# Editing a minibinder against CutA

The starting design is a 76-residue minibinder that lays two helices against the divalent-cation tolerance protein CutA from unclassified Methanosarcinaceae. Every structure and binding effect described here is inferred by computation, not observed.

Target sequence: MTNDSNTNYIFIYTTFPTKKSAKKTAQKLIEKKEIVSANIRKHTAIYTYAGKLHDEKEYGCIFKTREDKWKSVEAYVLKKHPYETPVLIKINIDESNSGFQNWVDENLTIIFNQ

Starting design: NPEDETLSELDDDDRDDVIAEMIVEVVEQTAGPDSKRIQQEYRPELRAVAQAAADLPLAEIRELLRAVVEEILAQQ

Co-folded model of the target and the binder:
């Protein structure tokens, strides 16, 4: 049985000020079947916000999921994020191997093995 | 006793993480409905305060950060 060929797979990129907030958010989203995995990496972020120069260590997160999860992931992250205006970016995946696609589908839409 | 430690005793990666956690915790405990705005807008100032106090015990840095957050709120 083939996967839905019209399914769009996406990354969602966001950043957190702490390791704990990044990990907690990712774990909750996985528990809720909104994402299948998160890559979390500490990085230096340099930017202007509210007229101030920020030079901060942050945690960048790539969430792997399907496009139909975008709105619910966005809502969850906006609600739980420590910042007033966090970055949330949907990145469409043009192509991916079938093993990746199957893994995403099995972990997001698998309700029952009958 | 972990709260008797100082930031200057930590390596750079651990220090960054401890400062970031302290700011989140202190702002959430102090700023109520303003927490997300204060956290994002004043992070550079709060980080600079913690870094300048690197030789103080962590418990004292938390109290200093709280006092700074309270001052910011009072001026709003």
């Amino acid at each position: 049985m083939t996967n839905d060929s019209n399914t769009n797979y996406i990354f969602i990129y966001t950043t957190f000020p702490t390791k704990k907030s990044a990990k907690k958010t990712a774990q909750k989203l996985i528990e809720k079947k909104e994402i299948v995995s998160a890559n979390i990496r500490k990085h230096t972020a340099i930017y202007t916000y509210a007229g101030k120069l920020h030079d901060e260590k942050e945690y960048g997160c790539i969430f792997k999921t399907r496009e139909d999860k975008w709105k619910s992931v966005e809502a969850y992250v906006l609600k739980k994020h420590p910042y007033e205006t966090p970055v949330l970016i949907k990145i469409n995946i043009d192509e991916s191997n079938s093993g990746f696609q199957n893994w995403v589908d099995e972990n997001l839409t698998i309700i029952f093995n009958q | 006793n972990p709260e008797d430690e100082t930031l200057s005793e930590l390596d750079d990666d651990d220090r960054d993480d401890v400062i970031a956690e302290m700011i989140v915790e202190v702002v959430e405990q102090t700023a109520g409905p303003d927490s997300k705005r204060i956290q994002q807008e004043y992070r550079p100032e709060l980080r600079a305060v913690a870094q300048a106090a690197a030789d103080l015990p962590l418990a004292e840095i938390r109290e200093l950060l709280r006092a700074v957050v309270e001052e910011i709120l009072a001026q709003q």

Binder helix 1 presents an acidic face to the target's lysines, with Asp13 and Asp17 forming salt bridges to target Lys42. On helix 2, Lys36 hydrogen-bonds to the target backbone at Leu78, Lys79 and His81, while Gln40 bonds to target Tyr49 and the backbone of Glu84 and Thr85. Further along, binder Arg43 and Arg47 meet target Glu56.

Each mutant is made from the parent sequence, meaning the best design so far, and compared with it. All edits are in the binder.

## Helix 2 and the loop around target Pro82

Per the model, p.Glu25Asp + p.Lys36Arg probably leaves recognition of the target intact. Glu25 only grazes target Lys20, and the shorter aspartate loses touch. Arg36 keeps the lysine's hydrogen bonds and adds a backbone-to-backbone bond with target Glu84. Either positive side chain seems to suit this spot, where a target helix ends and exposes backbone carbonyls. The parent sequence stays.

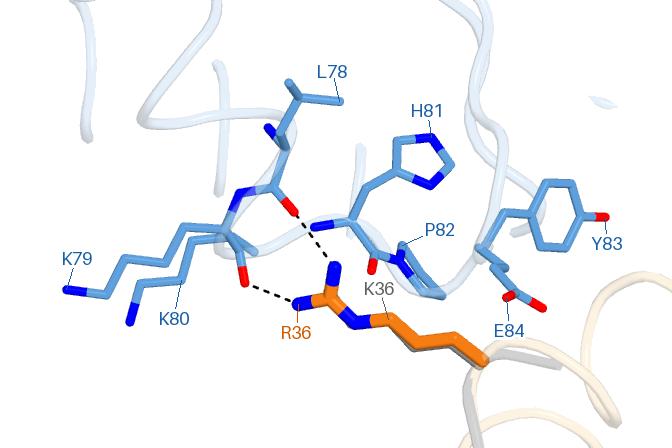
p.Lys36Arg near target Leu78, Lys79 and His81, with the old side chain gray, the new one orange and target residues blue. Throughout, dashed lines are the polar contacts of just the one model drawn; the text counts only contacts that most of the models share.

Think of p.Glu5Arg + p.Gln39Phe as a predicted upgrade to binding. Position 5, in a loop, stays clear of the target either way. Gln39 rests only against target Tyr83, whereas Phe39 also covers Pro17 and Pro82. An aromatic ring suits this patch of nonpolar rings and plausibly explains the gain, though the edits are not separated. Both enter the parent sequence.

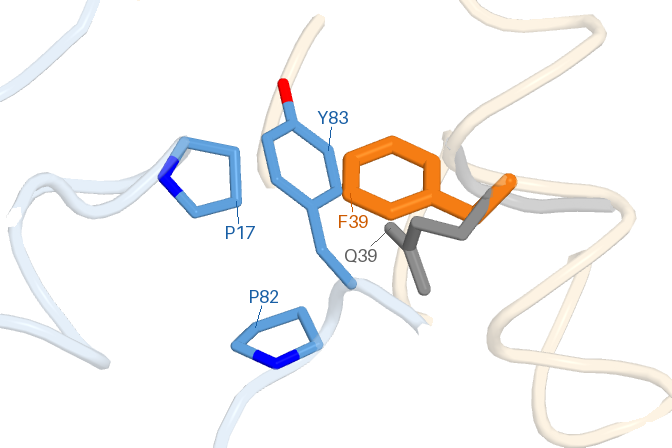
p.Gln39Phe beside target Pro17, Pro82 and Tyr83.

## The acidic face of helix 1

For p.Glu21Asp, the predicted consequence is that binding holds. Glu21 hydrogen-bonds to target Thr18 and the backbone of Lys20, while the shorter Asp21 merely leans against Lys20. Those exposed bonds may be worth little when water can replace them. The edit is not kept.

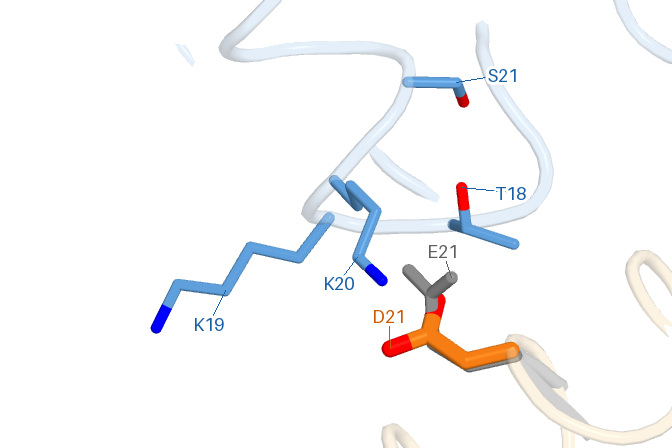
p.Glu21Asp near target Thr18, Lys19, Lys20 and Ser21.

For the p.Asp16Glu + p.Arg43His mutant, we'd expect binding to be far weaker than the parent sequence's. Glu16 trades contact with target Lys57 for a salt bridge to Lys42. On helix 2, the parent's Arg43 pairs with target Glu56 and hydrogen-bonds to Tyr83 and the backbone of Pro17 and Lys57. Histidine, shorter and mostly uncharged, only brushes this site, a likely source of the loss. Both edits are dropped.

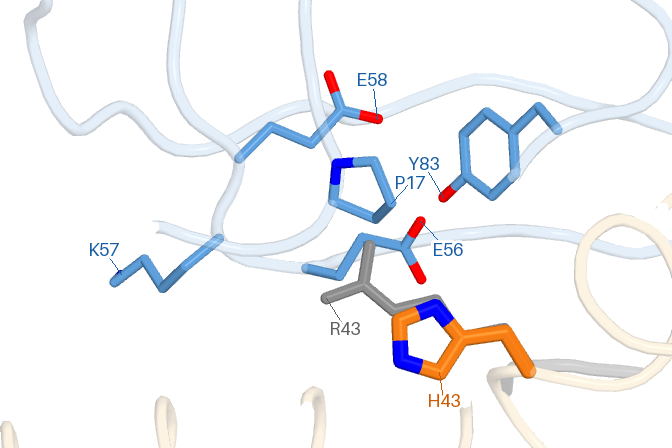
p.Arg43His among target Pro17, Glu56, Lys57 and Tyr83.

The likely effect of p.Asp16Glu alone is that binding gets neither stronger nor weaker. Glu16 reaches target Lys42 and this time keeps its contact with Lys57, but binder Asp13 loses a backbone hydrogen bond to Lys42, perhaps offsetting the new salt bridge. This points to His43 as the main problem in the previous mutant. The parent sequence is unchanged.

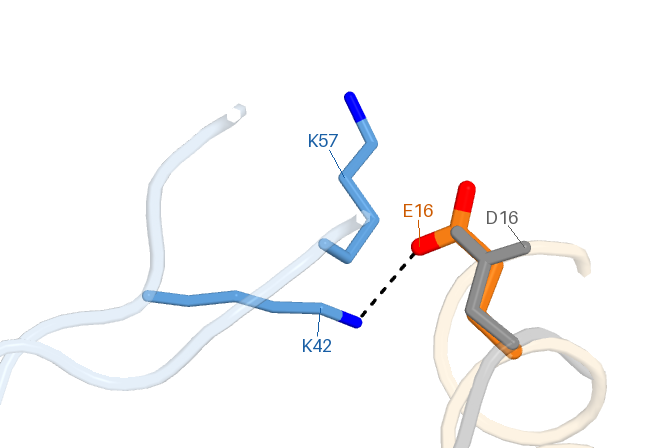
p.Asp16Glu with target Lys42 and Lys57.

## The middle of helix 2

In the p.Arg43Lys + p.Glu45Leu mutant, predicted recognition is poorer than in the parent sequence. Lys43 still touches target Glu56 and bonds to Tyr83, but loses the salt bridge and backbone bonds. A single amino group cannot span as many partners as arginine's broad guanidinium. Leu45, meanwhile, gives up the salt bridge to target Lys52. Either loss could matter, and neither edit is kept.

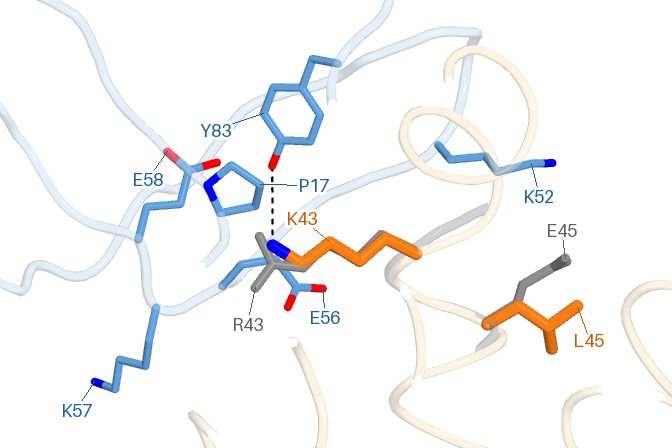
p.Arg43Lys + p.Glu45Leu near target Pro17, Lys52, Glu56 and Tyr83.

Per the model, p.Phe39Met + p.Glu45Pro probably impairs recognition. Met39 holds on to target Pro17 and Tyr83 but lets go of Pro82. Pro45 forfeits the salt bridge to target Lys52 and, lacking a backbone NH, may also strain helix 2. The blame cannot be divided, and the parent sequence stands.

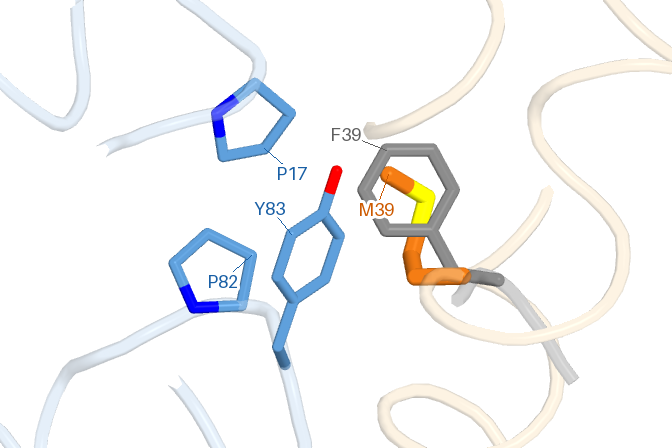
p.Phe39Met beside target Pro17, Pro82 and Tyr83.

Think of p.Gln40Phe + p.Arg43Thr as a large downgrade to predicted binding. The binder can no longer be placed reliably, so its new contacts are unknown. Phenylalanine cannot supply Gln40's hydrogen bonds to target Tyr49, Glu84 and Thr85, and threonine lacks Arg43's reach and charge. Removing both polar networks may leave too little to orient the helix. The mutant is discarded.

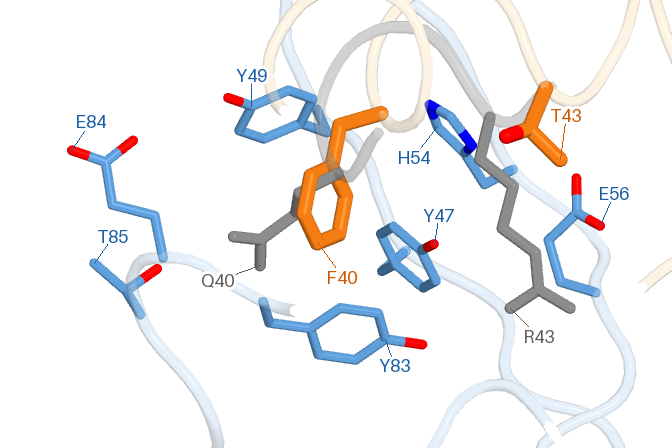
p.Gln40Phe + p.Arg43Thr with target Tyr49, Glu56, Tyr83, Glu84 and Thr85.

With p.Glu21Arg + p.Gln40Phe, the computed consequence is that binding worsens sharply. Again no trustworthy arrangement emerges, even with binder Arg43 present. Phe40 is common to both mutants, suggesting that a bulky ring fits this polar site badly. However, Arg21 on helix 1 also puts a positive charge where glutamate lay against target Lys20, so it may contribute. Neither edit goes forward.

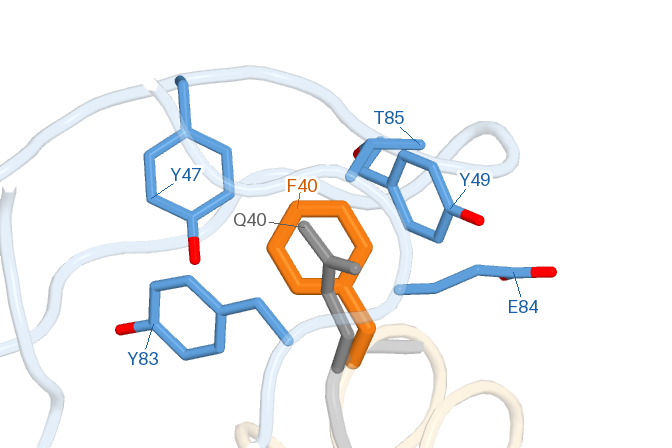
p.Gln40Phe near target Tyr49, Tyr83, Glu84 and Thr85.

For the p.Phe39Met + p.Glu41Ile + p.Arg43Lys mutant, we'd expect weaker binding than the parent sequence's. Met39 here touches the same target residues as phenylalanine, and Ile41 shifts from target Ala50 and Lys52 to Tyr49. Lys43 keeps the salt bridge to target Glu56 but loses the bonds to Tyr83 and the backbone. Lysine again does only part of arginine's job, though any of these edits could share the cost. All are dropped.

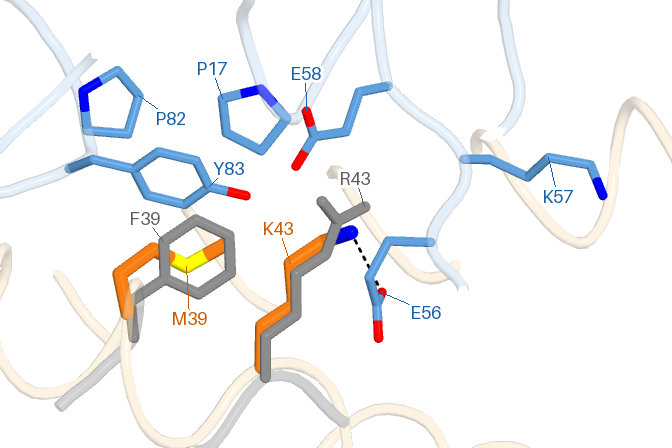
p.Arg43Lys and p.Phe39Met near target Pro17, Glu56, Pro82 and Tyr83.

## Around target Pro17 and Thr18

The likely effect of p.Val24Gln is that binding gets stronger. Val24, on helix 1, only skims target Thr18. The longer glutamine lies against it, hydrogen-bonds to it and extends to target Pro82. Binder Glu21 gives up its own bond to Thr18, so the gain may owe as much to filling space as to hydrogen bonding. Gln24 joins the parent sequence.

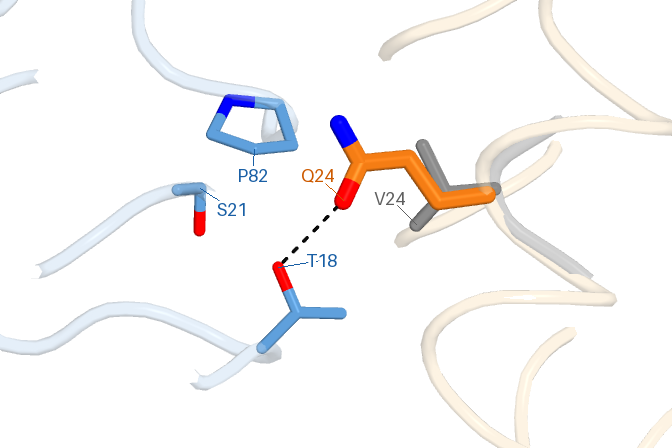
p.Val24Gln with target Thr18, Ser21 and Pro82.

In the p.Arg43Leu mutant, modelled recognition is poorer than in the parent sequence. Leucine still rests against target Glu56 but can form neither the salt bridge nor the hydrogen bonds. Made alone, this edit indicates that nonpolar bulk does not replace arginine's polar tip. Arg43 stays.

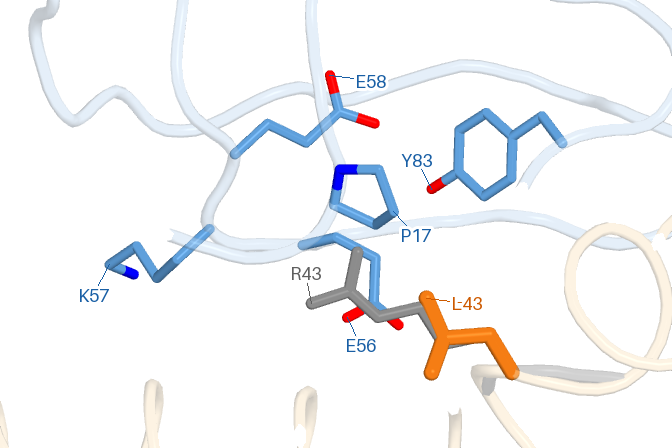
p.Arg43Leu among target Pro17, Glu56, Lys57 and Tyr83.

Per the model, p.Gln24Val + p.Phe39Gln + p.Ala54Pro probably impairs recognition. The first two edits restore starting residues: Val24 loses the hydrogen bond to target Thr18 and contact with Pro82, while Gln39 no longer covers Pro17. Position 54, in a loop, has no lasting contact before or after. Reduced coverage of the target's prolines is a reasonable explanation, and the parent sequence is retained.

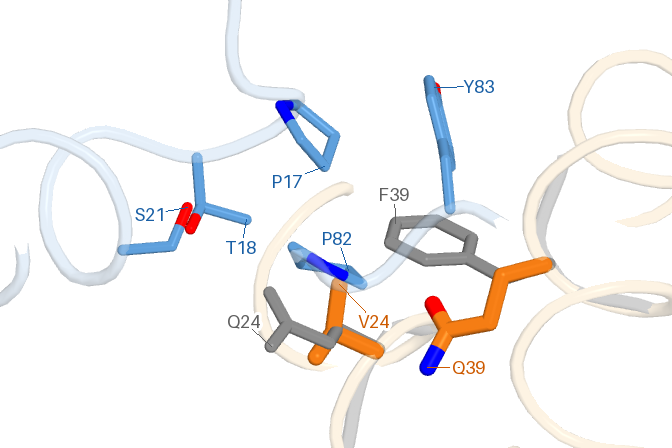
p.Phe39Gln and p.Gln24Val near target Pro17, Thr18, Pro82 and Tyr83.

## Contacts with the target's lysines

Think of p.Asp16Thr + p.Lys36Arg + p.Ala54Pro as an upgrade to computed binding. Thr16 stays against target Lys57 and adds a hydrogen bond to Lys42, while binder Asp17 settles against target Tyr59. Arg36 reproduces the lysine's contacts. Pro54 remains off the interface, though it might stiffen its loop. Thr16 makes the clearest new contact but is not tested alone. All three edits enter the parent sequence.

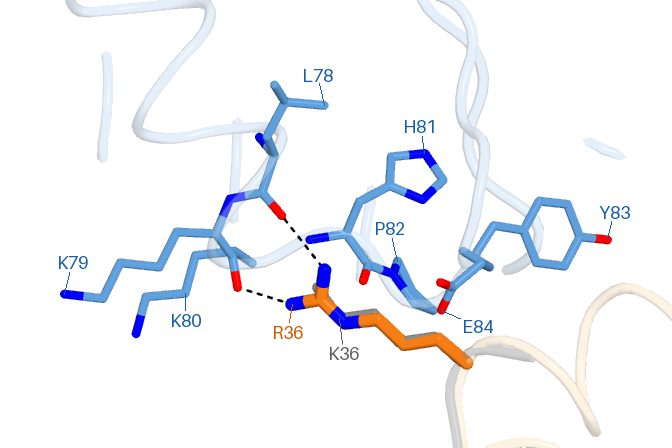
p.Lys36Arg with target Leu78, Lys79, His81 and Glu84.

For p.Tyr42Asp, the prediction is that binding worsens greatly. Binder Tyr42, on helix 2, hardly meets target Lys52, whereas aspartate forms a salt bridge with it. Small losses at binder Asp17, Glu21 and Glu41 do not readily explain so large a drop. The tyrosine may support the binder's own fold, and aspartate is also a poor helix former. The edit is rejected.

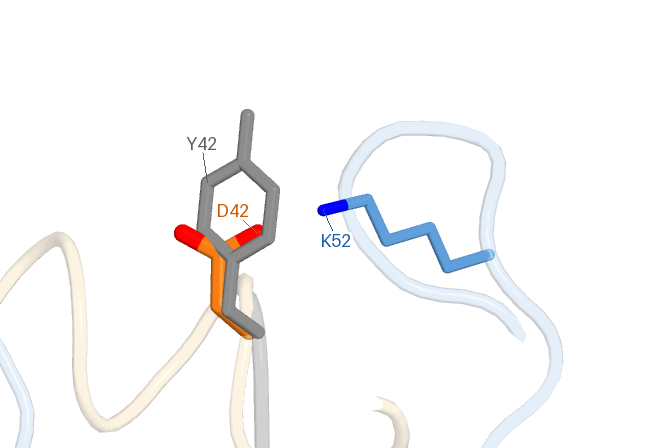
p.Tyr42Asp beside target Lys52.

For the p.Asp17Glu mutant, we'd expect binding to be weaker than the parent sequence's. The longer side chain keeps the hydrogen bond to target Tyr59 but moves toward Thr18 and Lys19, abandoning the salt bridge to Lys42. Binder Asp13, Glu21 and Gln24 also lose contacts. With charge unchanged, the extra length seems to unsettle helix 1, and Asp17 stays.

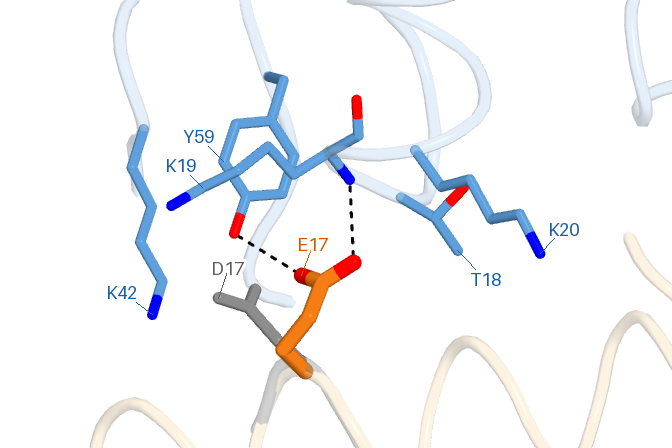
p.Asp17Glu among target Thr18, Lys19, Lys42 and Tyr59.

The likely effect of p.Arg36Lys is that binding gets neither stronger nor weaker. Lysine makes the same bonds to the target backbone at Leu78, Lys79 and His81. The earlier three-edit gain therefore probably comes from Thr16, Pro54 or both. The parent sequence keeps Arg36.

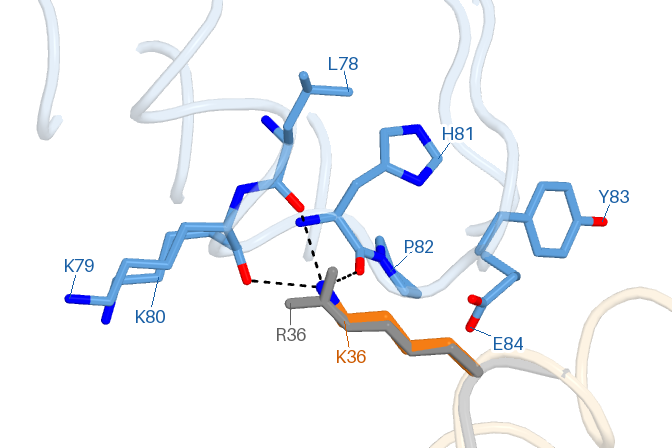
p.Arg36Lys near target Leu78, Lys79, His81 and Pro82.

## The interface as a whole

The best design carries p.Glu5Arg + p.Asp16Thr + p.Val24Gln + p.Lys36Arg + p.Gln39Phe + p.Ala54Pro. It is predicted to bind far better than the start, with a confidently modelled interface.

Final design: NPEDRTLSELDDDDRTDVIAEMIQEVVEQTAGPDSRRIFQEYRPELRAVAQAAPDLPLAEIRELLRAVVEEILAQQ

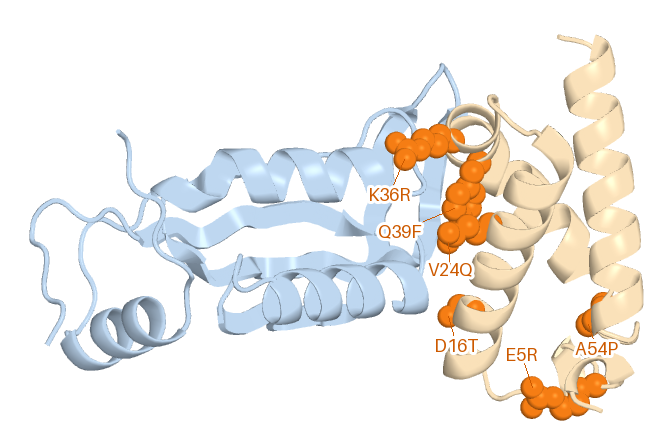
The final complex, with the target pale blue, the binder pale orange and side chains that differ from the start as orange spheres.

On binder helix 2, the predictions favor arginine at 43, which links target Glu56, Tyr83 and nearby backbone. They favor keeping glutamine at 40 for its hydrogen bonds, and phenylalanine at 39 over target Pro17, Pro82 and Tyr83, although edits at these two positions always come with others. Position 36 accepts either lysine or arginine against the end of the target helix.

On helix 1, they favor a short acid at 17 between target Lys42 and Tyr59, and glutamine at 24 to reach target Thr18 and Pro82. Threonine at 16 is promising, and position 21 takes either acid.

The predictions argue against lengthening Asp17 or replacing Arg43 and, less cleanly, against a bulky ring at 40 or loss of the acid at 45. They also favor leaving binder Tyr42 in place: a new salt bridge to this lysine-rich target can cost more than it gains.